# A nanobody against a YfiR family protein, swap by swap

A lysine stands on a loop beside helices rich in aromatic side chains and a short stretch of strand. This is our site, on a YfiR family protein from Catalimonadaceae.

Target sequence: MKKITTVLFFIVFLSGYAQAQEYKYHPIFIYNFSRYIEWPDSQNNTDFVVSVIGKAEAYREMVDISEKKKTIKNRNFVVRQCSDISEANKSDIVFITRGTRIKPEEIQQLRATGTLVITELDNIVQKGSHINFIATQDSKLGFELNSQAASDTGFKVAGALATLATKTY

Starting nanobody: QLQLVETGGGLVKPGGSLRLSCVVSGFNFFAFVMAWVRQAPGKELEWVSSINDFEFKTYYEDSVKGRFTISTDNAKNTLYLQMSSLKPEDTAVYYCARKLDEDLDYDYWGQGTQVTVSS

Predicted structure:
Amino acid sequence: MKKITTVLFFIVFLSGYAQAQEYKYHPIFIYNFSRYIEWPDSQNNTDFVVSVIGKAEAYREMVDISEKKKTIKNRNFVVRQCSDISEANKSDIVFITRGTRIKPEEIQQLRATGTLVITELDNIVQKGSHINFIATQDSKLGFELNSQAASDTGFKVAGALATLATKTY
Amino acid sequence: QLQLVETGGGLVKPGGSLRLSCVVSGFNFFAFVMAWVRQAPGKELEWVSSINDFEFKTYYEDSVKGRFTISTDNAKNTLYLQMSSLKPEDTAVYYCARKLDEDLDYDYWGQGTQVTVSS
């Protein structure tokens, strides 16, 4: 009885631990993207809005860093949980996590409104984003930079940030 | 698995030089603030130097300015501390440490490498 209980607790604990760490590093990358990318137009909003679509853990991890940093570009760092694109209006950044069903037209719609679109997707439908998170060959978190998307939408990416990208296209 | 492994410590005479290395595995460290922190025998931890690759900025404690140089090699995921003009008061265990952000405490530490400056 004791041994069975211990094994069940350990299994549940490991599963919870693995789930809780899935998005541990994405928020600091996104925070740094916000500092080293210039948006195409000046914003009058007092809030710098990061909207998260998909995984609830990605939202929670973004909230955690927003409570520690408090501001981006002298604006209040606000994180929103969105169930789809229609709820992500007036965002400075939209983060679309793995497993989210999204059409290329919806990404283009976000891009047209001065929103930086960050994805964690690997199919052709999703390649319209400005930045895409990937796993590198050594299983570290990396990102791809879509320079054409940035150029087409008037975002300016600091050269230092571009040199850190795993791939630029 | 994130690991920070320091190497390069040892015994050196006053005026000598050493280069410490910290190999980081499990995550790209350039997204973080990386630092060297030391502890002399019987003393508290003392910040030595830090680097923020996104900003290309380095920072030094006053007593090491001009003698120590912090740098990175992002391709090797390695942090360095080049120490020159070493003095007996530089004797300490040197730790590599990571912060998620400048406003936060260090979240990961290496095991340390001993530097002894003695005649």
């Amino acid at each position: 009885m004791k041994k069975i209980t211990t094994v069940l607790f350990f299994i549940v604990f490991l599963s919870g631990y693995a789930q809780a760490q899935e998005y541990k590093y994405h928020p600091i990358f996104i925070y740094n993207f916000s500092r080293y990318i210039e948006w195409p137009d000046s914003q009058n909003n007092t809030d710098f809005v990061v909207s998260v679509i998909g995984k609830a853990e990605a939202y929670r991890e973004m909230v955690d860093i927003s409570e520690k940093k408090k501001t981006i570009k002298n604006r209040n760092f606000v994180v929103r949980q969105c169930s789809d694109i229609s709820e992500a209006n007036k965002s400075d950044i939209v983060f679309i996590t793995r497993g989210t069903r999204i059409k290329p037209e919806e990404i283009q719609q976000l891009r047209a409104t001065g929103t930086l679109v960050i994805t964690e997707l690997d199919n052709i439908v999703q390649k319209g984003s400005h930045i895409n998170f990937i796993a590198t060959q050594d299983s570290k978190l990396g990102f791809e930079l879509n320079s054409q998307a940035a150029s087409d939408t008037g975002f300016k990416v600091a050269g230092a940030l571009a040199t850190l990208a795993t791939k630029t296209y | 698995q994130l690991q920070l492994v320091e190497t390069g410590g040892g015994l050196v005479k006053p005026g000598g030089s050493l280069r410490l290395s910290c190999v980081v595995s499990g995550f790209n460290f350039f997204a973080f603030v990386m630092a060297w922190v030391r502890q002399a025998p019987g003393k508290e931890l003392e910040w030595v130097s830090s680097i923020n690759d996104f900003e290309f900025k380095t920072y030094y404690e006053d007593s090491v300015k001009g003698r120590f140089t912090i740098s990175t090699d992002n391709a090797k995921n390695t942090l360095y501390l080049q120490m020159s003009s070493l003095k007996p008061e530089d004797t300490a265990v040197y730790y590599c440490a990571r912060k998620l952000d400048e406003d936060l405490d260090y979240d990961y530490w290496g095991q340390g490498t001993q530097v002894t400056v003695s005649s």

Every structure and outcome here reflects a computed view of the interface, not a laboratory measurement. Numbering runs sequentially along each chain rather than by an antibody scheme, and every swap is made in the binder, on the best design so far.

## The aromatic side chains of CDR1 and CDR2

Round 1. Should we expect serine in place of Phe32 to leave binding intact, or change it?

Result: Change it, for the worse, by prediction. In CDR1, Phe32 rests against the target's Tyr25, and with serine the model cannot place the binder reliably. A small polar group probably cannot replace that ring-to-ring contact.

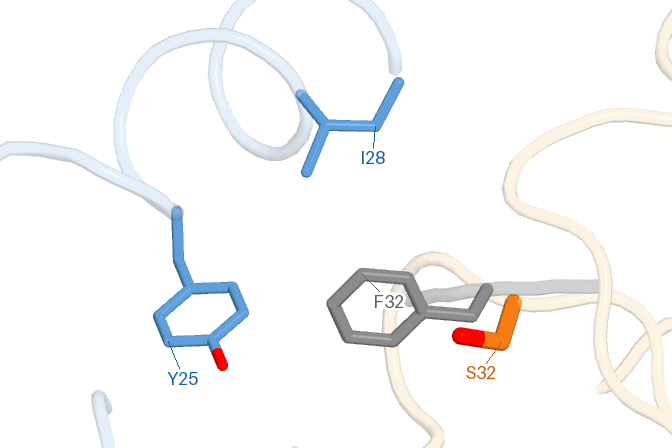
Serine in place of Phe32 near target Tyr25 and Ile28, with the old side chain gray, the new one orange and target residues blue. Throughout, dashed lines are the polar contacts of just the one model drawn; the text follows the consensus of the predictions, so the two can differ.

Round 2. Assume we put tyrosine in place of Phe54. Is binding predicted to drop?

Result: Yes, it is predicted to drop. This CDR2 ring nestles among target Asn32, Tyr36, Leu161 and Leu164. Tyrosine adds only a hydroxyl, yet the fit becomes uncertain, suggesting that the pocket lacks room or a partner for it.

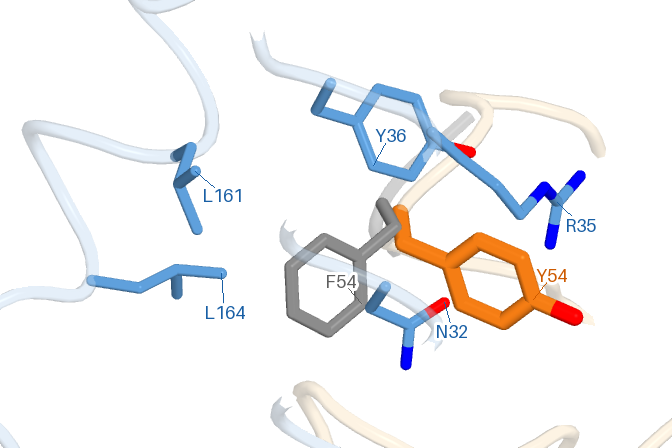
Tyrosine in place of Phe54, laid onto the earlier pose, with target Asn32, Arg35, Tyr36, Leu161 and Leu164.

Round 3. How does a variant with valine in place of Phe56 and isoleucine in place of Arg98 stack up against the best design so far?

Result: Behind it on predicted binding. Phe56 in CDR2 covers target Ala160, while Arg98 in CDR3 lies near the like-charged target Lys24. Removing that repulsion sounds helpful, but no dependable complex emerges, and we cannot separate the two effects.

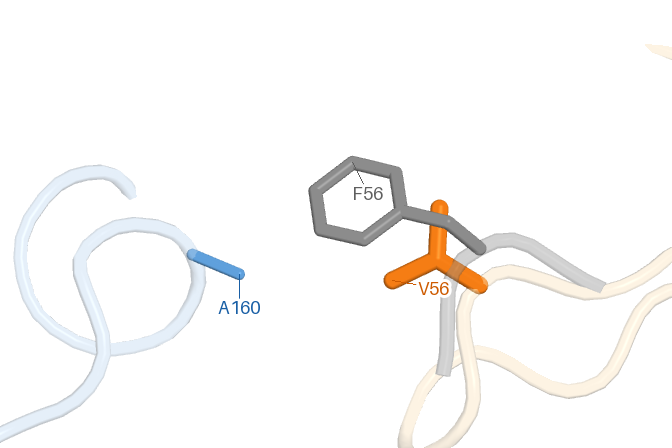
Valine in place of Phe56, laid onto the earlier pose, with target Ala160.

Round 4. Does leucine in place of Phe27 disrupt association with the target?

Result: Yes, modelled association is disrupted. Phe27 only grazes target Tyr25 and Lys140, so its contacts hardly explain why leucine leaves the binder's position in doubt. Perhaps the ring helps shape CDR1.

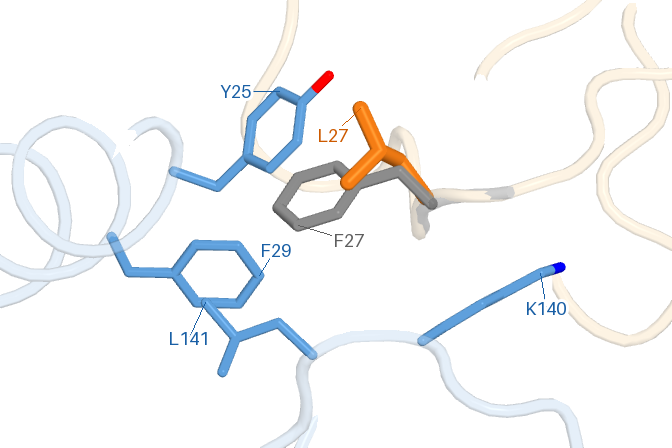
Leucine in place of Phe27, laid onto the earlier pose, with target Tyr25, Phe29, Lys140 and Leu141.

## CDR3 and the loop lysine

Round 5. What happens to binding if we go with glutamate in place of Asp101?

Result: Predicted binding gets weaker. Asp101 lies against target Lys69 and forms a salt bridge with it. Glutamate keeps the charge but yields no settled arrangement, so its extra length is the likely problem.

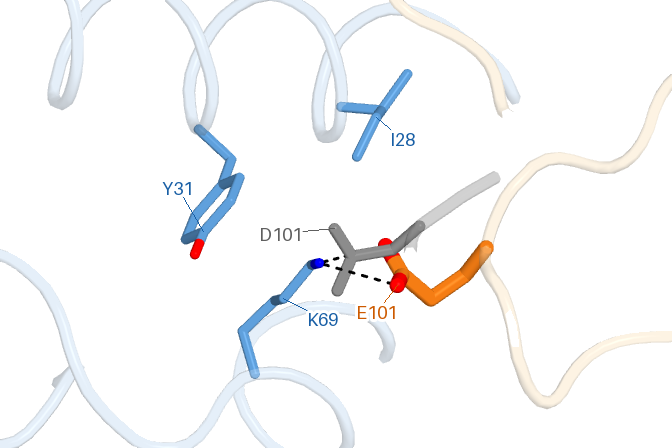
Glutamate in place of Asp101, with target Ile28, Tyr31 and Lys69.

Round 6. With aspartate in place of Leu104, is binding tightened or loosened?

Result: Tightened, by the look of the prediction, and we carry the swap forward. Leucine leans on target Lys68, whereas aspartate forms a salt bridge with target Lys69. A polar group seems to suit this positively charged patch better.

Elsewhere, binder Asn28 gains contact with target Phe29, and binder Leu100 with target Lys69. Binder Asp101 gives up its packing against that lysine and gains a hydrogen bond to target Tyr31.

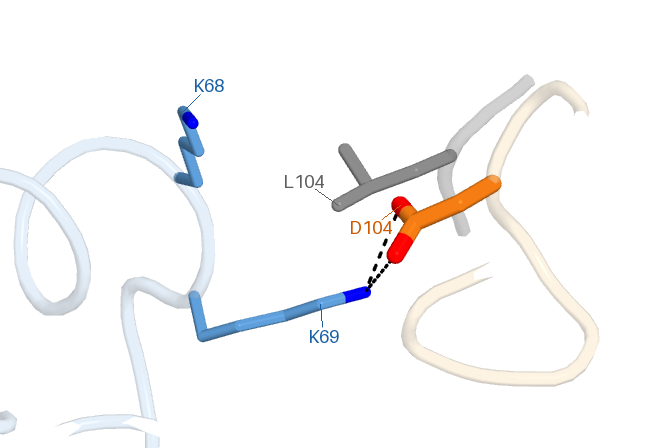
Aspartate in place of Leu104, with target Lys68 and Lys69.

## The target's strand and the rim of the site

Round 7. Should we expect isoleucine in place of Asn28 to preserve binding, or change it?

Result: Change it, with a predicted loss. In CDR1, Asn28 sits against target Phe29 and Lys140 and hydrogen-bonds to the backbone of target Leu141. Isoleucine's side chain cannot make that bond, which may be why no clear binding mode appears.

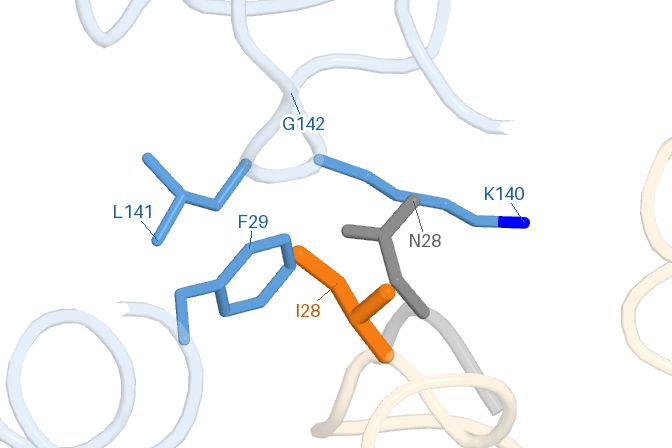
Isoleucine in place of Asn28, with target Phe29, Lys140, Leu141 and Gly142.

Round 8. Suppose we introduce isoleucine in place of Asp103. Is binding predicted to drop?

Result: Yes, it is predicted to drop steeply. This CDR3 aspartate forms a salt bridge with target Lys69 in the starting design but now only brushes it, too little to explain why the variant cannot be placed. Losing negative charge near the lysine, or altering the loop's shape, may matter.

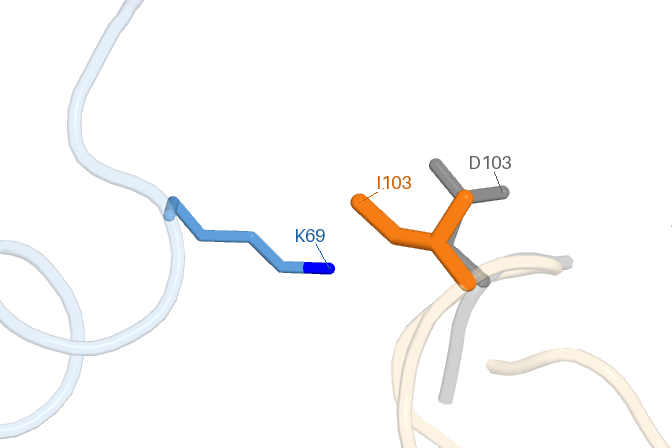
Isoleucine in place of Asp103, with target Lys69.

Round 9. How does leucine in place of Asn28 compare with the best design so far?

Result: Far behind it in predicted binding, with no trustworthy complex. Leucine is close to asparagine in shape but lacks the amide. As with isoleucine, we can suspect the missing hydrogen bond to target Leu141.

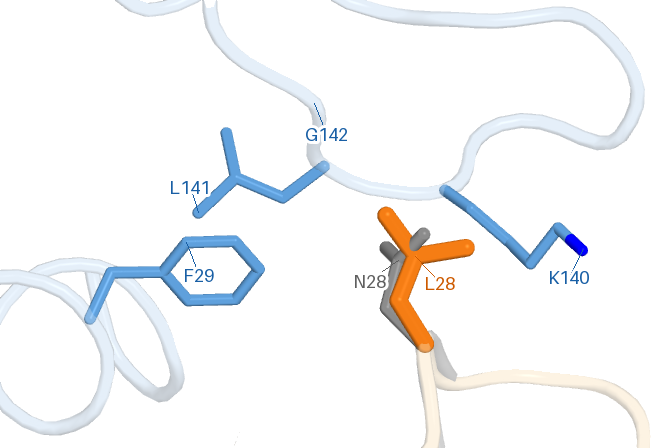
Leucine in place of Asn28, laid onto the earlier pose, with target Phe29, Lys140, Leu141 and Gly142.

Round 10. Do glutamate in place of Phe27 and phenylalanine in place of Asn28 disrupt association?

Result: Yes, computed association is severely disrupted. Phe27 by now rests on target Tyr25, and Asn28 holds the strand. Putting a charge at the first and a bulky ring at the second leaves the interface unresolved, and either could be responsible.

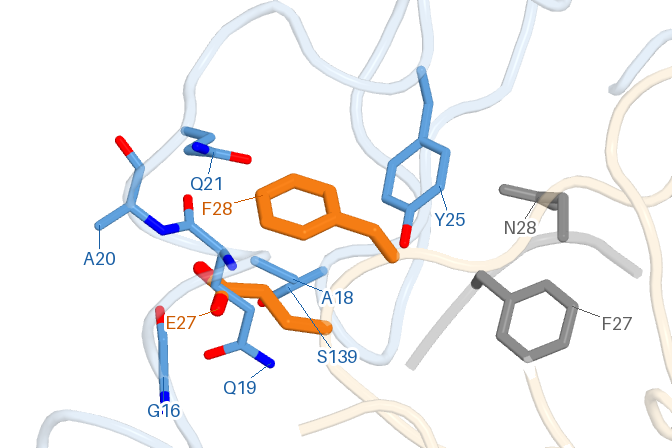
Glutamate in place of Phe27 and phenylalanine in place of Asn28, laid onto the earlier pose, with target residues including Gln21, Tyr25 and Ser139.

Round 11. What happens to binding with isoleucine in place of Phe56?

Result: It is expected to weaken. The CDR2 ring lies over target Ala160, while isoleucine finds no convincing fit. A broad, flat side chain may cover that small residue better than a branched one, which also agrees with valine in round 3.

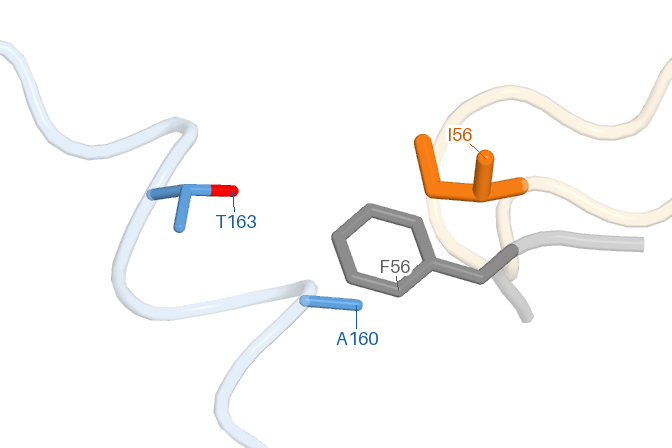
Isoleucine in place of Phe56, with target Ala160 and Thr163.

Round 12. With tyrosine in place of Gly26 and phenylalanine in place of Arg98, is binding tightened or loosened?

Result: Greatly loosened, the prediction suggests. Gly26 in CDR1 and Arg98 in CDR3 only skim target Tyr25, and the variant's placement is uncertain, so contacts tell us little. Either new ring might crowd the loops.

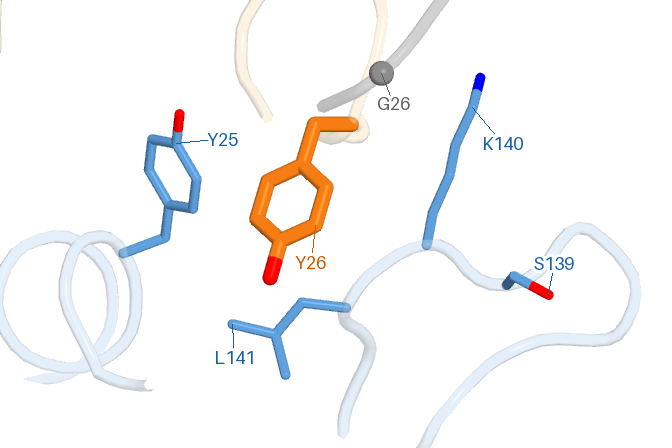
Tyrosine in place of Gly26, with target Tyr25, Ser139, Lys140 and Leu141.

## The helical face around target Phe29 and Leu164

Round 13. Should we expect isoleucines in place of the binder's Phe29 and Phe30 to leave binding intact, or change it?

Result: Change it, much for the better by prediction, and both swaps stay. In CDR1, position 29 has no consistent target contact before or after, and Ile30 meets target Phe29 and Leu164 just as the ring does. The contacts therefore do not explain the gain. The loop may sit more comfortably, but we cannot credit either swap alone.

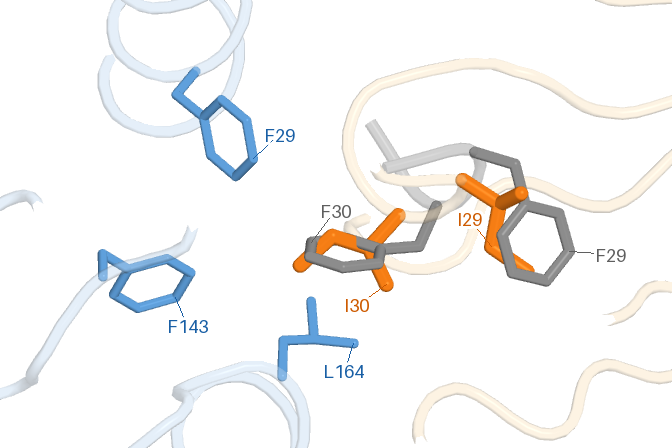
Isoleucines in place of binder Phe29 and Phe30, with target Phe29, Phe143 and Leu164.

Round 14. Assume we put leucine in place of Asp53. Is binding predicted to drop?

Result: No, it is predicted to rise, and we keep the leucine. Both side chains at this CDR2 position touch target Leu164. Leucine offers a nonpolar match, probably avoiding the cost of stripping water from a charge.

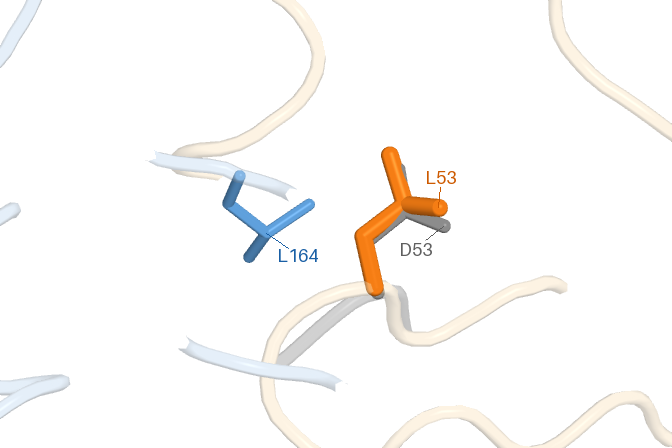
Leucine in place of Asp53, with target Leu164.

Round 15. How does a variant with proline in place of Ala31 and serine in place of Asp104 stack up?

Result: Roughly level in predicted binding, so neither swap is kept. In CDR1, proline retains alanine's contact with target Phe29 and its backbone hydrogen bond to target Asn32, and also reaches target Ile28. In CDR3, serine trades the salt bridge to target Lys69 for a hydrogen bond, while binder Asp101 gains packing against target Tyr31 and Lys69. The swaps may each be neutral, or they may cancel.

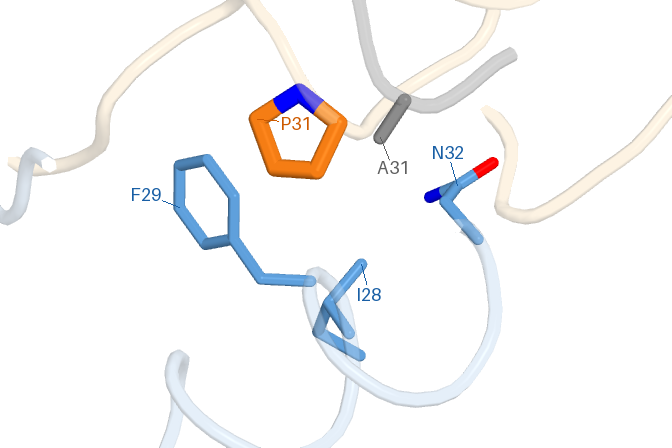
Proline in place of Ala31, with target Ile28, Phe29 and Asn32.

## The whole interface

The best design overall comes from round 14 and carries Ile29, Ile30, Leu53 and Asp104. Its predicted binding is far better than the start's, and its interface is modelled with confidence.

Final sequence: QLQLVETGGGLVKPGGSLRLSCVVSGFNIIAFVMAWVRQAPGKELEWVSSINLFEFKTYYEDSVKGRFTISTDNAKNTLYLQMSSLKPEDTAVYYCARKLDEDDDYDYWGQGTQVTVSS

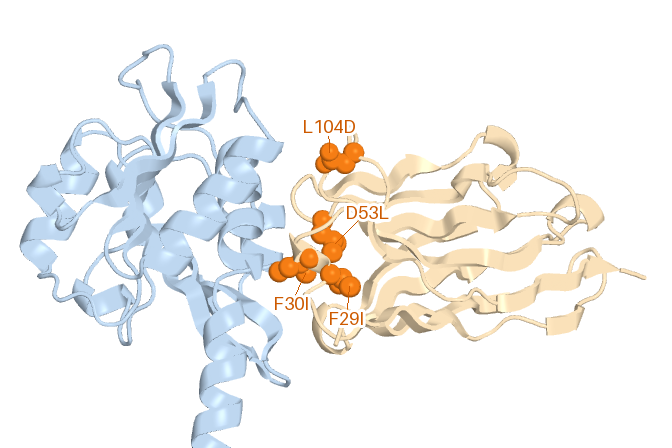
The final complex, with the target pale blue, the binder pale orange and side chains that differ from the start as orange spheres.

So what does this target want? On its helices, the predictions favor nonpolar side chains: binder Phe54 in the pocket by target Tyr36 and Leu161, binder Phe27 and Phe32 on target Tyr25, and binder Phe56 over target Ala160. Against target Leu164 they favor aliphatic residues, binder Leu53 and Ile30, the latter tested only together with Ile29.

At the strand, they favor binder Asn28, whose amide can bond to the target's backbone. Facing target Arg35 and Lys69, they favor an acidic CDR3, with a short Asp101, Glu102 bridging to the arginine, Asp103 retained and a polar residue at 104.

They weigh against hydrophobic side chains at binder positions 28 and 103, a hydroxyl on the ring at 54, a longer acid at 101, paired rings at 26 and 98, and giving up the rings at 27, 32 or 56.